# Designing a minibinder for a hydrophobic patch among charged side chains

The site on this target, an MPN domain-containing protein from Alphaproteobacteria, mixes leucines and valines with arginines, a glutamate and exposed backbone. A binder has to cover the nonpolar surface without stranding the polar groups away from water. All structures and binding outcomes here are computationally predicted, not measured, and may be mistaken.

Target: MEIGTARDAERLLAPCFAGAEAEKLAILHLDGDRRAIAVDERPSCDLPLRAIVRAALEREAAGLIVAHNHPSGDPTPSPEDIEATRALAEVAARLGIQLHDHLIFAGGECTSFRALGLL

Starting 68-residue minibinder, the first lead: RPGRRLEDPEDERRVREAMREVMALLLRLFPGISRRDLQRIVATAAMQNHGVEREQAYEIAGEIVRAL

The predicted pose of the binder on its target:
Amino acid sequence: MEIGTARDAERLLAPCFAGAEAEKLAILHLDGDRRAIAVDERPSCDLPLRAIVRAALEREAAGLIVAHNHPSGDPTPSPEDIEATRALAEVAARLGIQLHDHLIFAGGECTSFRALGLL
Amino acid sequence: RPGRRLEDPEDERRVREAMREVMALLLRLFPGISRRDLQRIVATAAMQNHGVEREQAYEIAGEIVRAL
């Protein structure tokens, strides 16, 4: 499946957060043609930079989309989310991997870092 | 698109330095990384970030990894 827009990524990733009562993280791995090659799910909201980068390298991903949820229903990115996302994007880019977006699922809404100008 | 071969000495020096920086980053993040994985990832980054064609990227990455 080719991922051309945030809505494409939203449709693919939304099921990962259905019924979730705690924060969790999903990482969508893309090849050089923006086709989905794998989705990793983790029970933590933290962006574990080393683990994400390791998995991306093992899968030979050319691109990533990360997503997490806010069970509170508030879709607002935290300062910690913003800082961790920028750090991941910088490290990934040096390795030839593009972080395309970071999506937050909250209250039936999906918020895109790219749409907010945060990526 | 097929990559480009590095022919200009100044450009080659600049790209080689960037590739060594990628290797240094990988070693900091993953101290146990194999030399084969180092070569592959350093070459891939050169292809993606500098447009280096695959054969040359692997040749240069191999030289850089062997110089450790």

## Trial 1

Leu29→Asp + Arg40→Lys + Ala45→Ser alters the binder's first and second helices. Leu29 makes a backbone hydrogen bond with target Arg50, Arg40 grazes target Leu57 and Glu60, and Ala45 rests on target Leu95.

The calculation strongly disfavors the set and cannot place the binder reliably. Added polarity near nonpolar surface may be responsible, though the mutations cannot be separated.

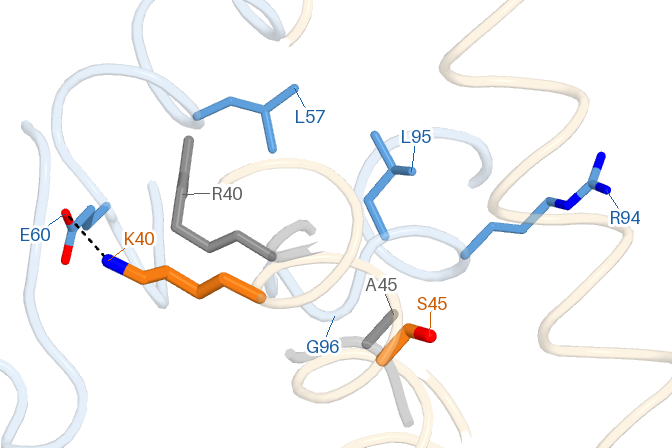
Ala45→Ser and Arg40→Lys, old side chains gray and new ones orange, with target Leu57, Glu60, Arg94 and Leu95 in blue. These views use one predicted model apiece and draw its polar contacts as dashes; the text counts only contacts that most of the models share.

## Trial 2

Leu29→Lys puts a positive charge on the first-helix residue that hydrogen-bonds to target Arg50.

Predicted affinity is far lower, and no dependable binding mode emerges. Lysine probably makes a poor substitute for a hydrophobic side chain on this arginine-rich surface.

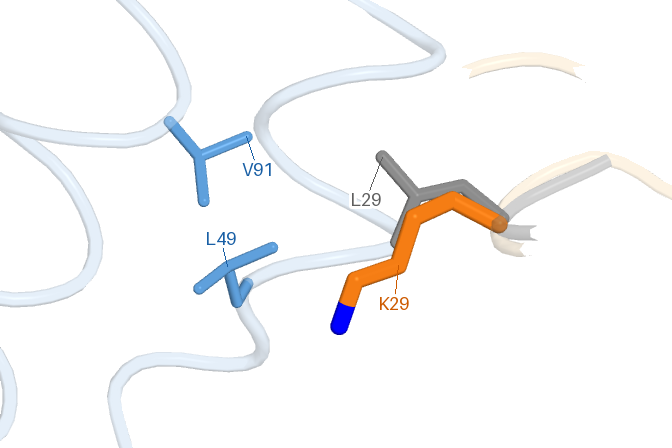
Leu29→Lys laid onto the earlier design's pose, beside target Leu49 and Val91.

## Trial 3

Leu29→Ile swaps the same partner of target Arg50 for its isomer.

This is heavily disfavored by the calculation. The backbone hydrogen bond survives, so the contacts do not explain the loss. Isoleucine branches closer to the backbone, which suggests that leucine's shape or helix preference matters beyond hydrophobicity.

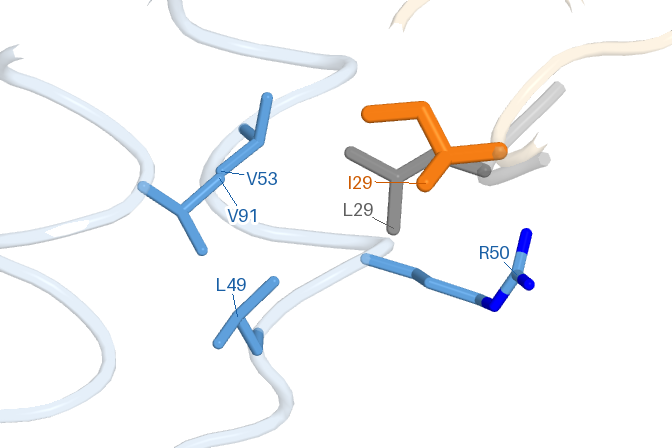
Leu29→Ile with target Leu49, Arg50, Val53 and Val91.

## Trial 4

Glu21→Asp + Leu25→Val + Leu26→Phe reshapes the first helix. Glu21 brushes target Arg94, Leu25 lies against target Arg94 and Leu95, and Leu26 also meets Leu95.

Predicted affinity falls sharply, leaving the binder's position uncertain. Shrinking one leucine while enlarging its neighbor may spoil the fit around target Leu95.

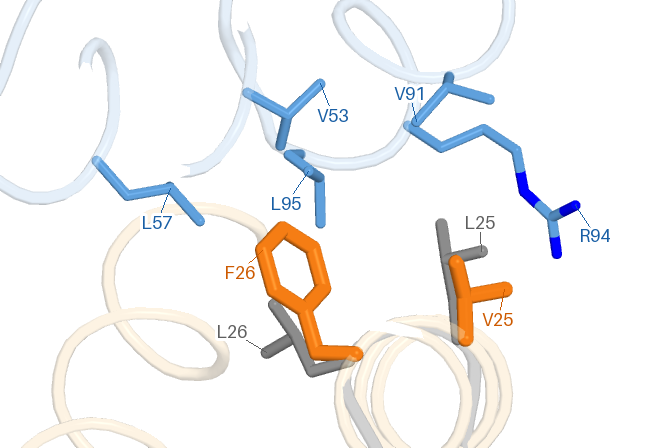
Leu26→Phe and Leu25→Val laid onto the earlier pose, with target Val53, Leu57, Val91, Arg94 and Leu95.

## Trial 5

Glu21→Ala + Phe30→Met + Asn49→Gln spans both helices and the loop between them. Glu21 skims target Arg94, and the loop's Phe30 covers target Val53, Arg54 and Leu57. Asn49 hydrogen-bonds to the backbone of target Ala93 and Arg94.

The combination is strongly disfavored, with no trustworthy modelled complex. Losing the ring or lengthening the amide's reach could each contribute.

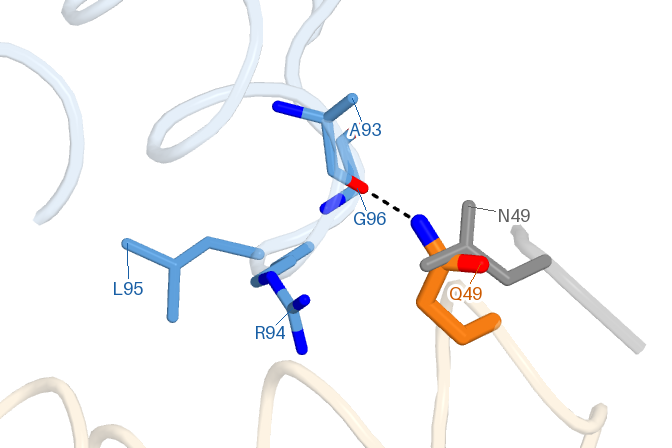
Asn49→Gln with target Ala93, Arg94, Leu95 and Gly96.

## Trial 6

The mutations are Leu25→Asp + Phe30→Trp + Arg40→Lys. On the target, Leu25 contacts Arg94 and Leu95, Phe30 covers Val53, Arg54 and Leu57, and Arg40 just reaches Leu57 and Glu60.

Predicted affinity is much lower than the current lead's, and the binder's placement is unresolved. A carboxylate against target Leu95 and an oversized ring are both plausible causes.

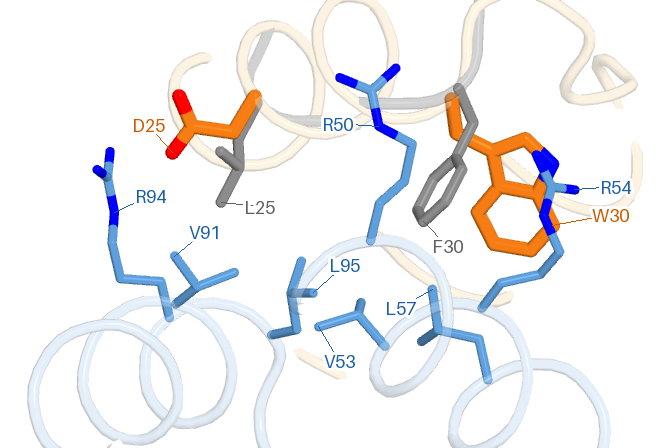
Phe30→Trp and Leu25→Asp laid onto the earlier pose, with target Val53, Arg54, Leu57, Arg94 and Leu95.

## Trial 7

Val22→Phe + Leu29→Ile + Ala45→Gly redistributes bulk. Val22 lightly touches target Arg94 and Leu95, Leu29 bonds to target Arg50, and Ala45 sits on target Leu95.

The calculation disfavors this by a wide margin, and the binder shifts. Phe22 lies against target Val91, Arg94 and Leu95, Ile29 moves to target Ala87, and Gly45 keeps only faint contact. Binder Leu25 and Leu26 leave target Leu95 for Val91, while Phe30 loses target Arg54. The new contacts seem to displace the original packing rather than add to it.

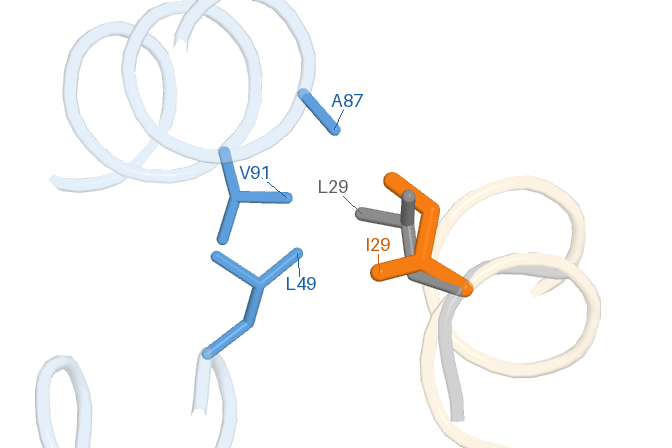
Leu29→Ile, with the old binder laid onto the new pose, near target Leu49, Ala87 and Val91.

## Trial 8

Arg40→Tyr places an aromatic ring on the second helix, where arginine has marginal contact with target Leu57 and Glu60.

A large drop in predicted affinity follows. Tyr40 does lean on Glu60, but a neutral ring probably complements that carboxylate less well than a positive charge.

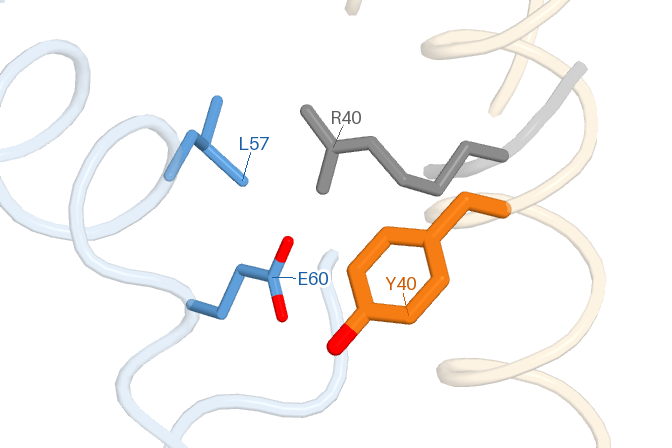
Arg40→Tyr with target Leu57 and Glu60.

## Trial 9

Asn49→Phe replaces the second-helix amide that bonds to the backbone of target Ala93 and Arg94.

The variant is strongly disfavored by the calculation and has no reliable placement. Phenylalanine cannot supply those hydrogen bonds, so it likely leaves backbone groups at the end of the target helix unsatisfied.

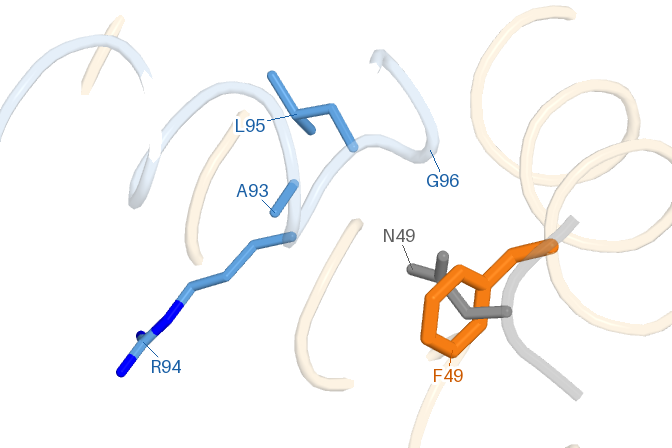
Asn49→Phe beside target Ala93 through Gly96.

## Trial 10

Leu25→Ala trims the side chain lying across target Arg94 and Leu95.

Predicted affinity is far lower. Ala25 has no lasting target contact, and binder Asn49 loses its hydrogen bond to Arg94. Leucine apparently both covers this surface and steadies the neighboring polar contact.

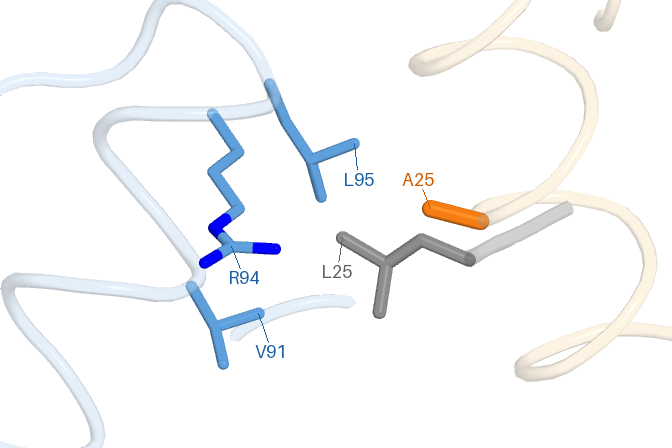
Leu25→Ala with target Val91, Arg94 and Leu95.

## Trial 11

Phe30→Gln exchanges the loop ring over target Val53, Arg54 and Leu57 for an amide.

The calculation strongly disfavors it and settles on no convincing arrangement. A flexible polar side chain presumably cannot cover this patch as a broad nonpolar ring does.

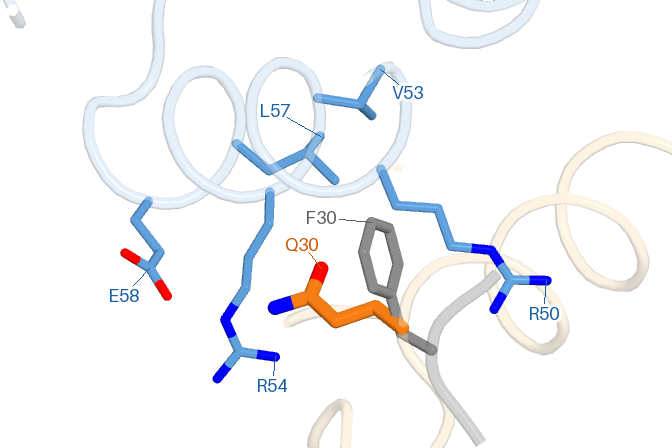
Phe30→Gln with target Arg50, Val53, Arg54, Leu57 and Glu58.

## Trial 12

Leu29→Gln brings a neutral polar side chain to the residue bonded to target Arg50.

Predicted affinity drops steeply, although the backbone bond persists and binder Arg40 gains a salt bridge with target Glu60. The contacts offer no explanation. Together with the lysine and isoleucine results, this points to a need for leucine's particular nonpolar shape.

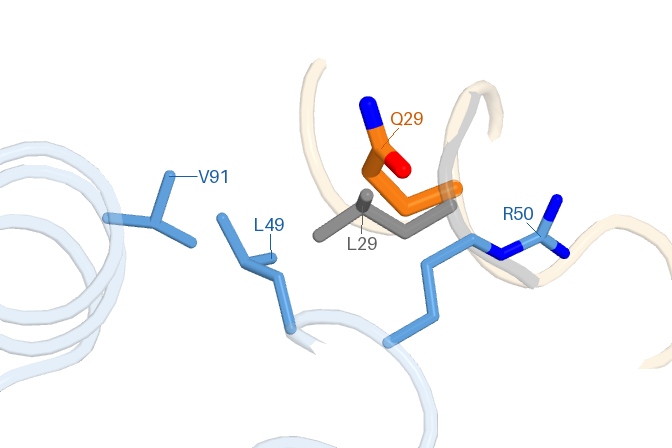
Leu29→Gln with target Leu49, Arg50 and Val91.

## Trial 13

Asn49→Asp turns the amide bonded to the backbone of target Ala93 and Arg94 into a similarly sized carboxylate.

This is heavily disfavored by the calculation, and the binding mode becomes uncertain. Aspartate lacks asparagine's hydrogen-bond donor, which the target's backbone carbonyls probably require. The starting design is still the current lead.

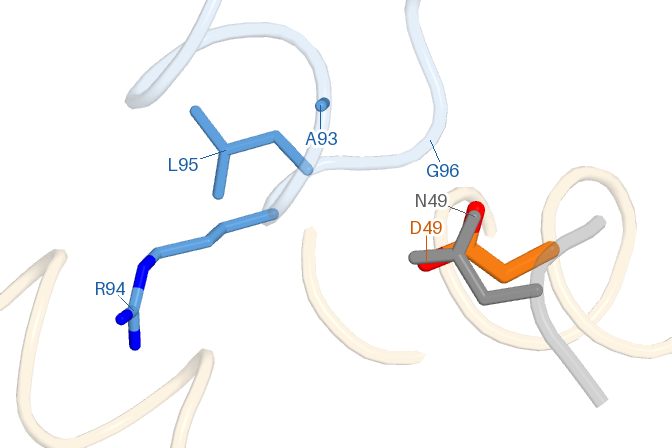
Asn49→Asp beside target Ala93 through Gly96.

## Trial 14

Ile41→His changes a second-helix residue resting against target Leu57.

Predicted affinity is higher, and this variant becomes the current lead. His41 keeps the Leu57 contact, and neighboring Arg40 forms a salt bridge with target Glu60. A flat, partly polar ring may suit this boundary between nonpolar and charged surface. The same bridge appears in trial 12, so it does not guarantee a gain.

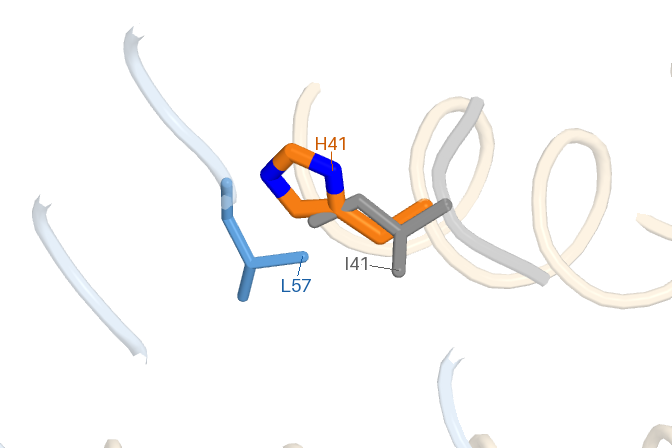
Ile41→His with target Leu57.

## Trial 15

Glu21→Asp + Ile33→Met + Gln48→Arg is added to the His41 design. There, neither Glu21 nor the loop's Ile33 touches the target consistently, and Gln48, on the second helix, lies against target Gly96.

The calculation favors the set, and all three mutations join the current lead. Arg48 hydrogen-bonds to the backbone of target Glu60, Ala61 and Gly96 and nestles against Ala62 and Gly96. Asp21 only grazes target Arg94, as Met33 does target Leu57. Arginine's long reach and multiple donors offer a plausible explanation, but its contribution is not isolated.

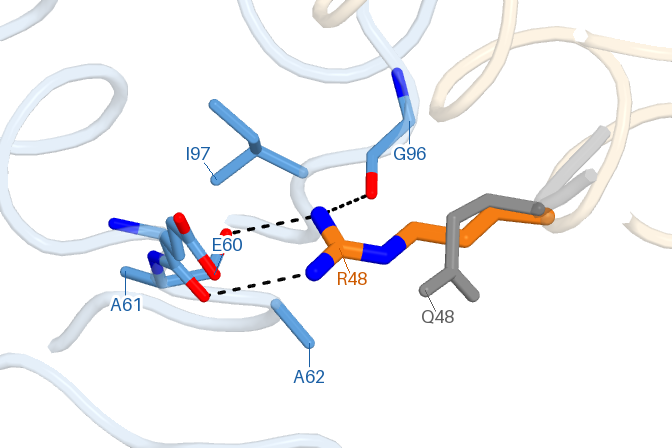
Gln48→Arg with target Glu60, Ala61, Ala62, Gly96 and Ile97.

## Trial 16

Asp21→Glu + Phe30→Met + Arg48→Gln combines two reversions with a loop mutation. In the current lead, Asp21 brushes target Arg94, Phe30 covers target Arg50, Val53, Arg54 and Leu57, and Arg48 bonds to the target's loop backbone.

Predicted affinity is lower, so the current lead stands. Glu21 has no stable contact, and Gln48 only rests on target Gly96. Met30 meets target Arg54, Leu57 and Glu58 but gives up Arg50 and Val53. Binder Leu26 gains contact with target Leu57, as Arg28 and Leu29 do with target Arg50. The lost ring, the lost hydrogen bonds or both probably outweigh these additions.

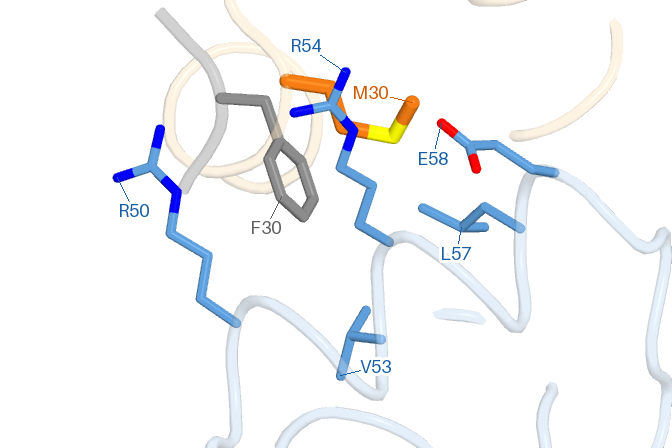
Phe30→Met with target Arg50, Val53, Arg54, Leu57 and Glu58.

## What this target wants from a binder

The best design comes from trial 15 and carries Glu21→Asp + Ile33→Met + Ile41→His + Gln48→Arg. Its predicted affinity is far higher than the starting design's, and its interface is modelled with confidence.

Final sequence: RPGRRLEDPEDERRVREAMRDVMALLLRLFPGMSRRDLQRHVATAAMRNHGVEREQAYEIAGEIVRAL

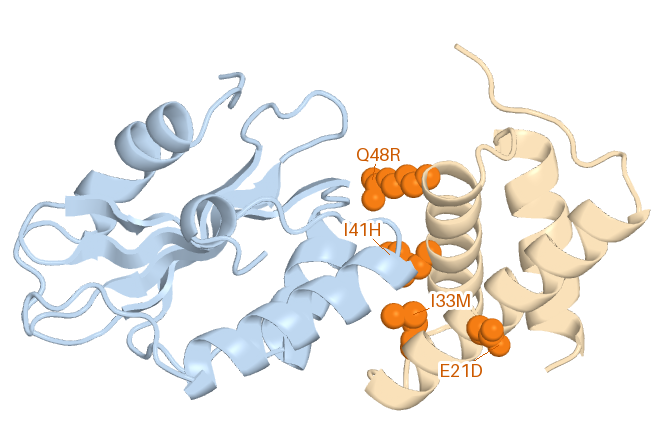
The final complex, with the target pale blue, the binder pale orange and side chains that differ from the start as orange spheres.

The predictions favor a closely fitted nonpolar center. Binder Leu25, Leu26 and a small Ala45 gather around target Leu95, Phe30 covers target Val53 and Leu57, and Leu29 sits by target Arg50. Single mutations support leucine at 25 and 29 and phenylalanine at 30, whereas positions 26 and 45 are tested only in combinations.

Around that center, the predictions favor polar groups matched to their partners: the Asn49 amide at the backbone of target Ala93 and Arg94, a positive Arg40 at target Glu60, and His41 on target Leu57. A long donor such as Arg48 probably helps by reaching the backbone of two target loops.

The calculations argue against making the central residues polar, shortening Leu25, moving the branch of Leu29, replacing Arg40 with tyrosine or removing the donor at position 49. Extra contacts are not favored when they cost the existing fit.